# Fv variants against an anti-sigma factor antagonist

The target is the anti-sigma factor antagonist from Rhizocola hellebori: MYVEAAIQAAHTASVRIVGELTFESVAEAREQLRALIDAGCRHLVVDIGRLDFCDSTGLGLLLQLRAELIDGAGCLELRGAHGQPRRILDITGAHILFTAAERHRTTSPATSSGRMGVGSH

Starting Fv, numbered sequentially along each chain: VH: EVQLQQSGAELARPGASVKLSCKASGYTFTSYWLQWVKQRPGQGLEWIGAIYPKYDDTRYIQNFKGKATLTADKSSSTAYMQLSSLASEDSAVYYCARGPWIGLRNGEDYWGQGTSVTVSS VL: DIVMTQSPASLSMAIGEKVTIRCITSTDVLGFFNWYQQKPGEPPKLLISETTKLQPGVPSRFSSSGYGTDFVFTIENMLSEDVADYYCLQALFLPSTFGGGTKLEIK

Structure prediction before any mutation:
């Protein structure tokens, strides 16, 4: 599992999570996403199009970070959900929490996929 | 103890190819980006590219696309860099390093000893 | 690719003087910024990560500050052992880039 980031606008980062978000990998993902928030990002656009698997711990991380960002007048959007991660979002009803941000995509012709940087070490 | 052990010095003719190796030990090779860096005599450091061995994902600086090819052998914990179409400007010391992160884990940065490549007619 | 502009390219300082090296990025990297020292015949050594985090064993006379695109590295009270080349690196994006380097010498 690795995370890539790009800065899209002031306080807005687009991030891609690659691989698996599970009990074994969630600590690493939390560390990297937390570093972006602590560095001043208030809006995270999280691309999970290359996320192959997500367990309840992984979903819990995304929900926790969303709640923290909302409490700070920010947000967390999810994009590119498919396969097993999409099924988990649908089964848990969690997709409702993230779909509100997608309603504005049809009114923004300049909507683009996020530009990704890297996390490594 | 984390170690990155690089292959020995290379002497090559213009137009040839060389393949450098970097054997990792003391950490989970597949879970970290491994980067490659060039340094010509008396010159600065040039970042070449990085590989994430678990997925064979690669990133390159534009100037090294087509020049450098990064691969990894997960079973031997060894990263490789092939340099093609060698010219005199490819004469340098090449380092492997456990690469940059969004947020470094607690001061962990490791470098190989470097491999000298000499291209002469 | 992100451009890193490091200055000065060389610097001669007396022992006990303050050393200042600056790097400017072509894009906002927040606080994800590293500084490296390199002595002749050796690989680079990470001194500072995430702008302000000194690595274990690095003396407190080394420091750095900055955010976004403008970063400063400082050595208080230069010692003869500080003679080396110094490089900045942005650590937010791949591909990454080094600054052009600063050669630090004793006056």
């Amino acid at each position: 599992m690795y995370v890539e980031a790009a800065i899209q606008a002031a306080h807005t980062a687009s991030v891609r999570i690659v691989g698996e978000l599970t009990f074994e990998s969630v600590a690493e993902a939390r560390e990297q996403l937390r570093a972006l928030i602590d560095a001043g990002c208030r809006h995270l656009v999280v691309d999970i199009g290359r996320l192959d698997f997500c367990d309840s711990t992984g979903l819990g991380l995304l929900l926790q970070l969303r709640a923290e960002l909302i409490d700070g007048a920010g947000c967390l959007e999810l994009r590119g959900a498919h396969g097993q991660p999409r099924r988990i979002l649908d089964i848990t009803g969690a997709h409702i929490l993230f779909t509100a941000a997608e309603r504005h995509r049809t009114t923004s012709p300049a909507t683009s996929s996020g530009r990704m940087g890297v996390g490594s070490h | 103890e984390v170690q990155l052990q690089q292959s020995g010095a290379e002497l090559a003719r213009p137009g040839a190819s060389v393949k450098l190796s970097c054997k990792a030990s003391g950490y989970t090779f597949t879970s970290y980006w491994l980067q490659w860096v060039k340094q010509r005599p008396g010159q600065g450091l040039e970042w070449i590219g990085a590989i994430y061995p678990k997925y064979d994902d690669t990133r390159y600086i534009q100037n090294f696309k087509g020049k450098a090819t990064l691969t990894a052998d997960k079973s031997s914990s060894t990263a490789y860099m092939q340099l093609s179409s060698l010219a005199s400007e490819d004469s340098a010391v090449y380092y492997c390093a456990r690469g940059p992160w969004i947020g470094l884990r607690n001061g962990e940065d490791y470098w190989g000893q470097g491999t000298s490549v000499t291209v002469s007619s | 690719d992100i451009v890193m502009t490091q200055s000065p390219a060389s610097l001669s300082m007396a022992i006990g003087e303050k050393v200042t090296i600056r790097c400017i990025t072509s894009t906002d990297v927040l606080g994800f910024f590293n500084w490296y020292q390199q002595k002749p015949g050796e690989p680079p050594k990470l001194l500072i990560s995430e702008t302000t985090k000194l690595q274990p064993g690095v003396p407190s006379r080394f420091s750095s500050s900055g955010y976004g695109t403008d970063f400063v590295f400082t050595i208080e009270n230069m010692l003869s052992e500080d003679v080396a080349d110094y490089y900045c690196l942005q650590a937010l994006f791949l591909p990454s880039t080094f600054g052009g380097g600063t050669k630090l010498e004793i006056k």

All structures and outcomes described here are model predictions, not experimental results.

## CDR-H3, CDR-L3 and CDR-L1

Trial 1. For VH E108R, in CDR-H3, the model expects binding to rise. Neither side chain makes steady contact with the target, although VL D28 now packs against target I7. The charge reversal may act indirectly, through loop conformation or longer-range electrostatics. This variant becomes the parent, the design on which further replacements are made.

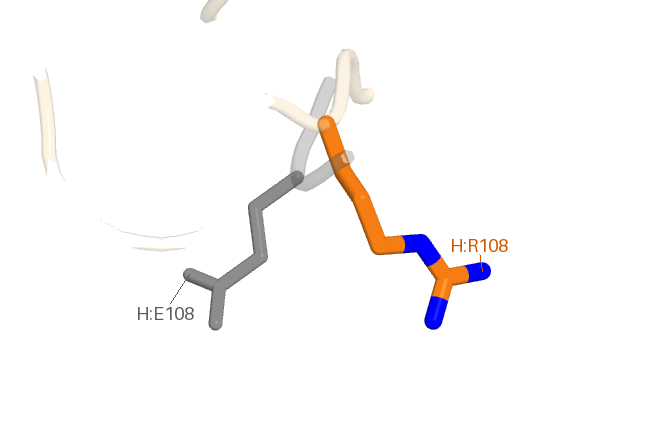
VH E108R, with no target residue close enough to draw; the close-ups show the old side chain in gray, the new one in orange and target residues in blue. Each close-up shows one of several predicted models, with close polar atoms joined by dashes; only those that persist from model to model count as bonds in the text.

Trial 2. VL L92F, in CDR-L3, is predicted to bind far more loosely than the parent. The leucine rests on target strand residue I7, whereas the phenylalanine meets target I88 and I91 in a different binding pose. The ring may be too large for the original site. The parent is kept.

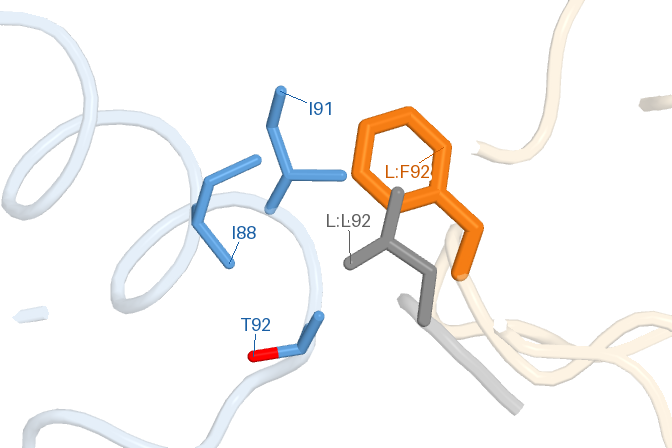
VL L92F with target I88, I91 and T92, the parent superposed on the variant's pose.

Trial 3. The VH R105Y variant shows poorer predicted binding. In CDR-H3, the arginine lies against target helix residue E31, but the tyrosine finds no steady partner. The pose shifts and VL D28 leaves target I7. A flexible, positive side chain plausibly suits this acidic surface better than a neutral ring, and the arginine stays.

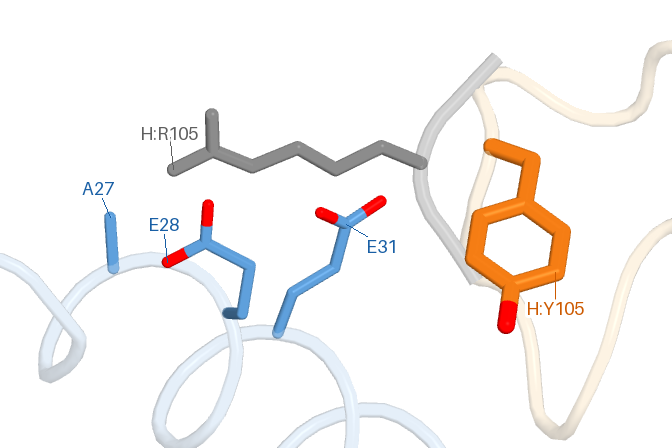
VH R105Y with target A27, E28 and E31.

Trial 4. For this binder, VL L30M in CDR-L1 is predicted to hinder binding and is not kept. The leucine spans target I7 and A39. Methionine retains A39 and reaches target Q8, L36 and C41, but loses I7. VL D28 and L92 also leave I7, moving to target Q8 and, for L92, A5 as well. The broader contact apparently does not compensate for uncovering the hydrophobic I7.

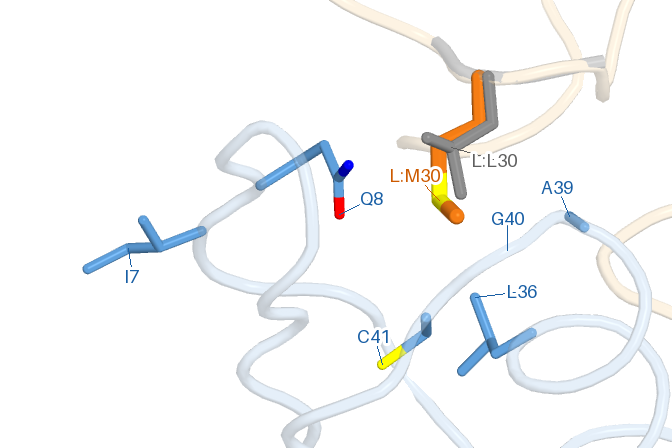
VL L30M with target I7, Q8, L36, A39 and C41.

Trial 5. If VH L104W is introduced into CDR-H3, predicted binding weakens sharply. Both residues only graze target E31, so the contacts do not account for the loss. The loop may have difficulty accommodating a bulky indole. The parent is unchanged.

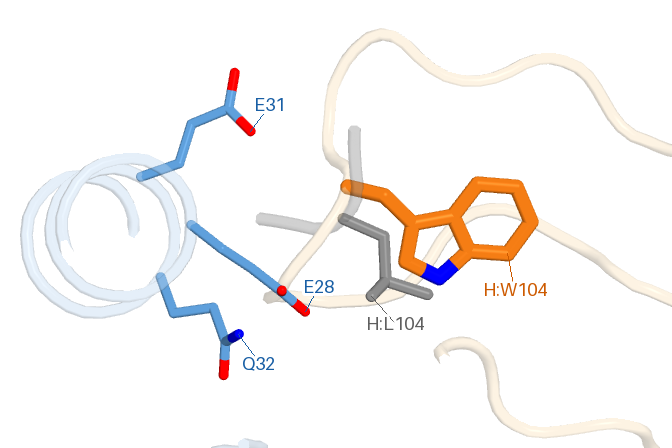
VH L104W with target E28, E31 and Q32.

Trial 6. For VH I102Q, also in CDR-H3, the model expects binding to fall. The isoleucine packs against target helix residue L36, while glutamine only brushes target V3, A5, Q32 and L36. VL F93 gains contact with target A5, and VL D28 loses I7. The amide seems to give up nonpolar packing without finding a firm interaction in return, and it is discarded.

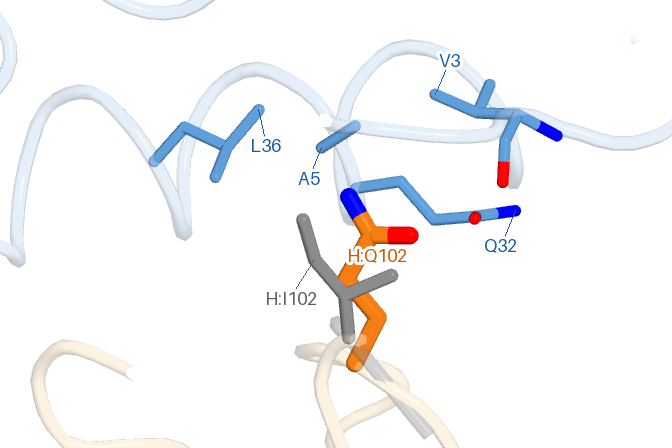
VH I102Q with target V3, A5, Q32 and L36.

## CDR-L1 and the heavy-chain loops near the target helix

Trial 7. VL D28V is predicted to bind more loosely than the parent. The aspartate packs against target I7, which the valine scarcely reaches, although VL F93 gains packing on target A6. Greater hydrophobicity evidently does not ensure a closer fit to a nonpolar neighbour. The aspartate is retained.

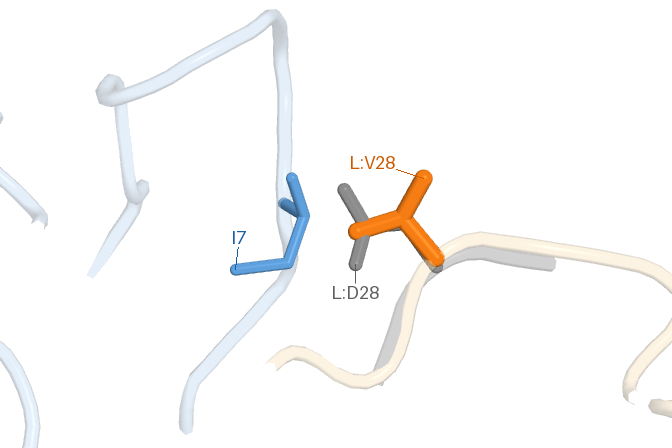
VL D28V with target I7.

Trial 8. The VH S31G variant, altered in CDR-H1, shows poorer predicted binding and is set aside. The serine makes marginal contact with target E28, and the glycine has no steady contact. So small a change explains little, though glycine may also make the loop more flexible.

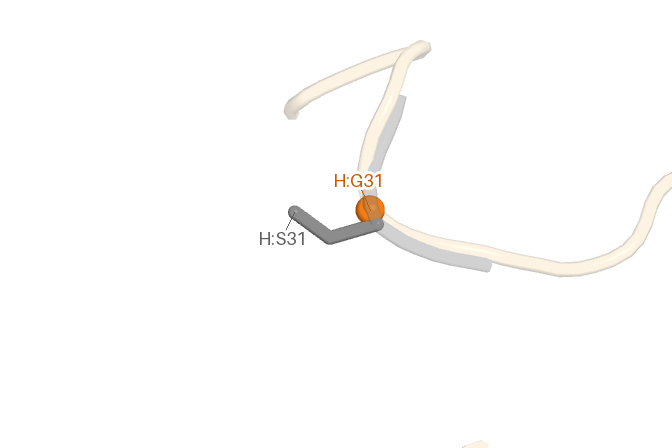
VH S31G, with no target residue close enough to draw.

Trial 9. For this binder, VL F32W in CDR-L1 is predicted to hinder binding severely. The phenylalanine covers target A35, L36 and A39, a nonpolar face of the helix. With tryptophan, the model cannot place the Fv reliably, so no new contacts can be assigned. The larger ring probably overfills a close fit, and the parent stands.

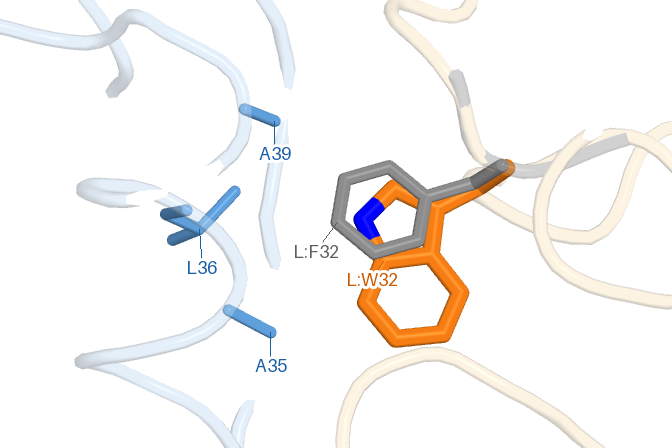
VL F32W with target A35, L36 and A39, the variant superposed on the parent's pose.

Trial 10. If VH R105H is introduced, binding is expected to weaken. The arginine's packing on target E31 gives way to a backbone hydrogen bond with that residue. VH Y32 gains a hydrogen bond to target E28 and VH L104 packs on target E28 and Q32, but VL D28 again loses target I7. Histidine, like tyrosine, lacks the reach and reliable charge of arginine, which may explain both results. The arginine stays.

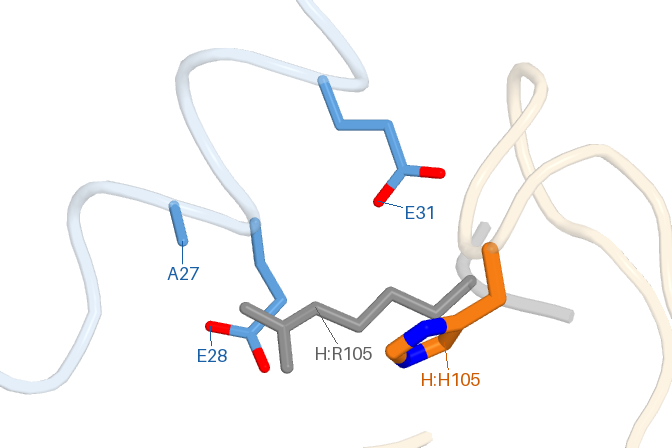
VH R105H with target A27, E28 and E31.

## CDR-L3 and CDR-H2 along the target's N-terminal strand

Trial 11. For VL F93D, in CDR-L3, the model expects binding to hold about level. The phenylalanine only skims target A5 in the parent, and the aspartate is similarly loose against A5 and A6. Elsewhere, VH L104 gains packing on target E28. The ring appears to contribute little, but the replacement offers no clear advantage and is not adopted.

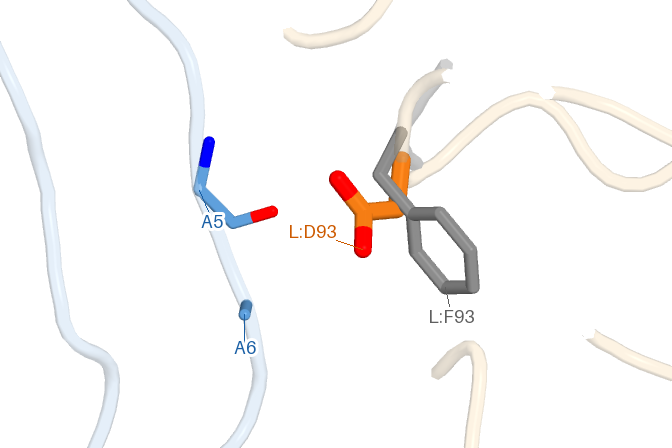
VL F93D with target A5 and A6.

Trial 12. VL F93E is predicted to bind more tightly than the parent. In place of the ring's faint contact with target A5, glutamate packs on target A6 and hydrogen-bonds to the backbone of I7. VL L30 gains target C41, while VL L92 loses I7 and VL Y67 loses its hydrogen bond to the target A39 backbone. Since aspartate carries the same charge without benefit, the extra methylene probably matters, letting the side chain reach the strand. This variant becomes the parent.

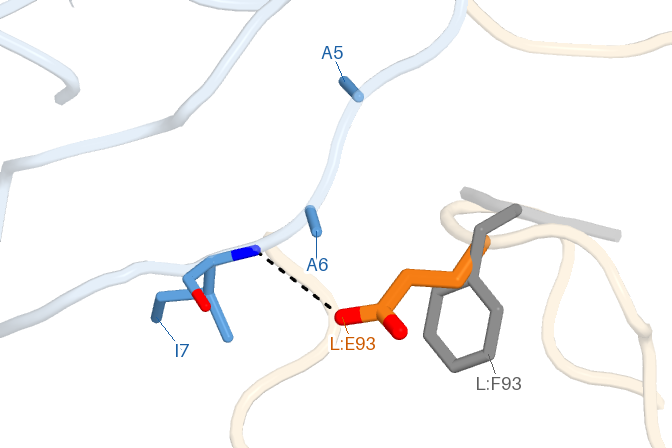
VL F93E with target A5, A6 and I7.

Trial 13. The VH R59W variant, altered in CDR-H2, shows much poorer predicted binding. The arginine hydrogen-bonds to target Y2 and forms a salt bridge with E4, despite the nearby positive charges of target R16 and R50. Tryptophan packs on and hydrogen-bonds to E4, but loses the charge pairing and the bond to Y2. The pose shifts, VH R105 forms a salt bridge with target E28, and VL L92 regains target I7. These gains seem unable to replace the original polar network, so the arginine is kept.

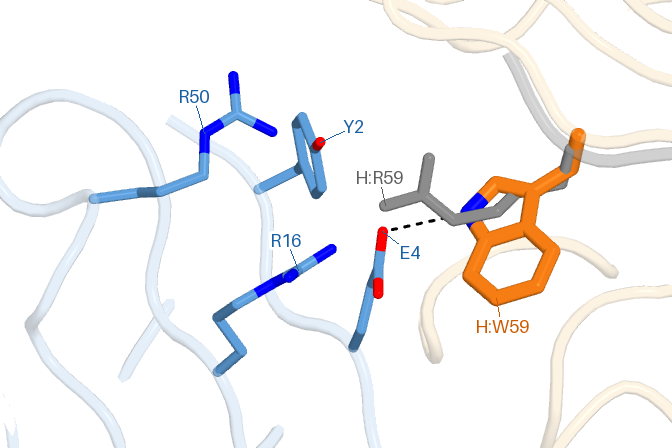
VH R59W with target Y2, E4, R16 and R50.

Trial 14. For this binder, VH Y55I in CDR-H2 is predicted to hinder binding greatly. The tyrosine packs on target M1, Y2, V18 and G19 and hydrogen-bonds to the M1 backbone. Isoleucine has neither the broad ring nor the hydroxyl, and it meets target I96 in a different pose. The tyrosine probably anchors the Fv at the target's N-terminus, and it remains.

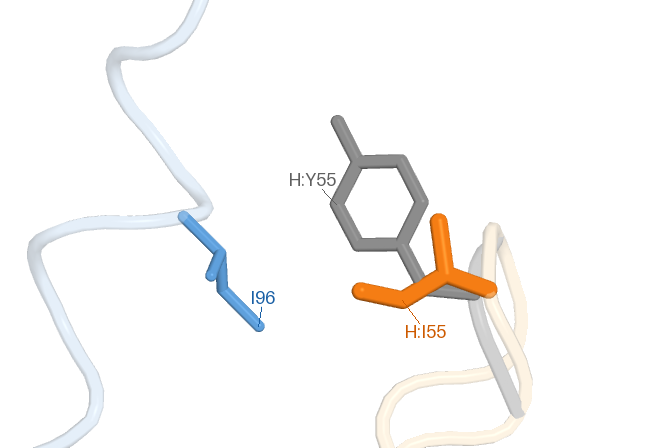
VH Y55I with target I96, the parent superposed on the variant's pose.

## CDR-H3 and CDR-L1 along the target helix

Trial 15. If VH I102K is introduced, predicted binding stays about the same. In the current parent, the isoleucine packs on target Q32 and makes a backbone hydrogen bond with it. Lysine instead packs on target E28 and forms a salt bridge there. Unlike the earlier glutamine, it seems to secure a substitute for what it loses. The parent is retained.

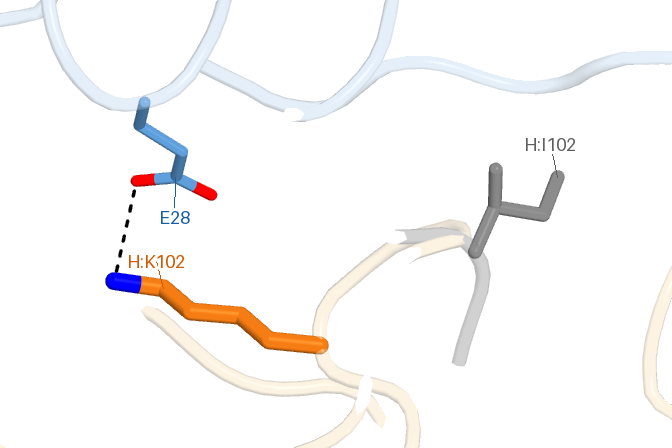
VH I102K with target E28, the parent superposed on the variant's pose.

Trial 16. For VH L104I, the model expects little change in binding. The leucine packs on target E28 in this parent, while the isoleucine has no steady contact and the pose shifts. Together with the tryptophan result, this suggests that modest size matters more here than a particular contact. The replacement is not carried forward.

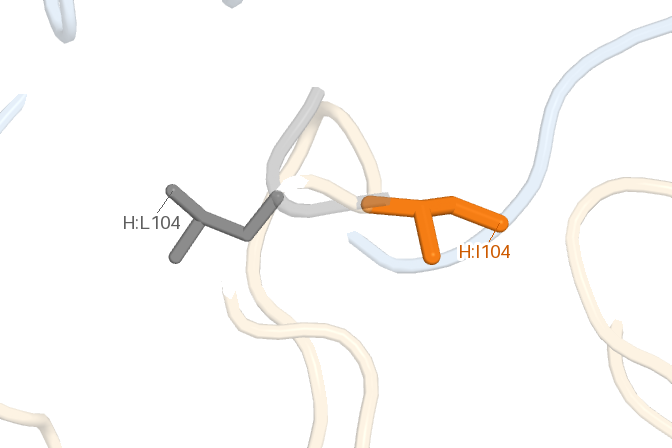
VH L104I, the parent superposed on the variant's pose, with no target residue close enough to draw.

Trial 17. VL G31I, in CDR-L1, is predicted to bind more tightly than the parent. Glycine makes no steady contact, whereas isoleucine packs on target A39. Framework residue VL Y67 recovers its hydrogen bond to the A39 backbone and VL L92 returns to target I7, while VL L30 releases target C41. The added side chain likely fills open space at the end of the helix, and it is kept.

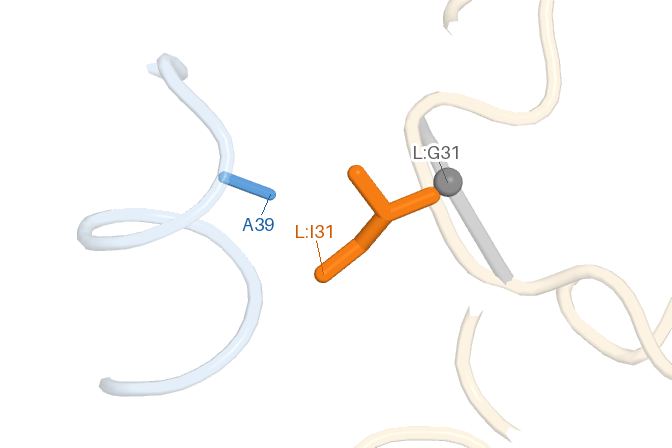
VL G31I with target A39.

## What the target wants from a binder

The best design combines VH E108R, VL F93E and VL G31I. It has a confidently modelled interface and far better predicted binding than the starting Fv.

Its sequence is: VH: EVQLQQSGAELARPGASVKLSCKASGYTFTSYWLQWVKQRPGQGLEWIGAIYPKYDDTRYIQNFKGKATLTADKSSSTAYMQLSSLASEDSAVYYCARGPWIGLRNGRDYWGQGTSVTVSS VL: DIVMTQSPASLSMAIGEKVTIRCITSTDVLIFFNWYQQKPGEPPKLLISETTKLQPGVPSRFSSSGYGTDFVFTIENMLSEDVADYYCLQALELPSTFGGGTKLEIK

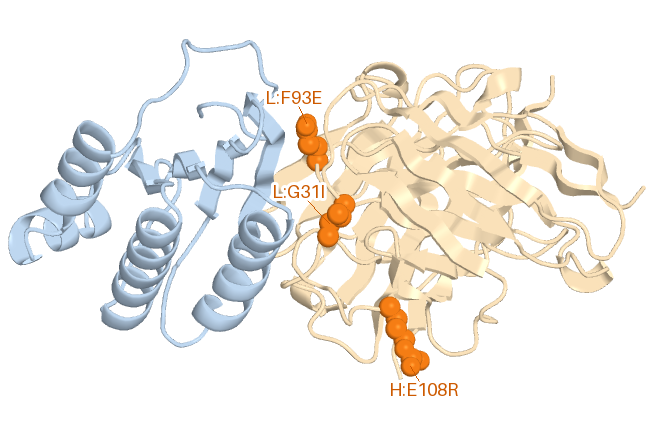
The final complex, with the target in pale blue, the binder in pale orange and side chains that differ from the start as orange spheres.

At the target's N-terminus, the predictions favor aromatic side chains supported by complementary charges. VH W33, Y52 and Y55 surround target Y2, and the tyrosines hydrogen-bond to the M1 backbone. VH D57 pairs with target R50, and VH R59 with target E4. Of these binder positions, only 55 and 59 are tested, and both favor the original residue.

Across target I7, A35, L36 and A39, the predictions favor closely fitted nonpolar side chains: leucine at VL 30 and 92, isoleucine at VL 31 and phenylalanine at VL 32. Aspartate is preferred to valine at VL 28. Glutamate is favored at VL 93, where it still packs on target A6 in the final model, although its hydrogen bond to I7 is no longer seen.

In CDR-H3, the predictions favor arginine at VH 105, near the target's acidic E28 and E31, and at VH 108, where the effect appears indirect. Isoleucine or lysine serves at VH 102, and leucine or isoleucine at VH 104.

The predictions disfavor larger rings at VL 32, VL 92 and VH 104, ring replacements for the arginines at VH 59 and 105, loss of the tyrosine at VH 55, and glycine at VH 31. Additional contacts alone are no assurance of better predicted binding, particularly when they come at the expense of packing on target I7.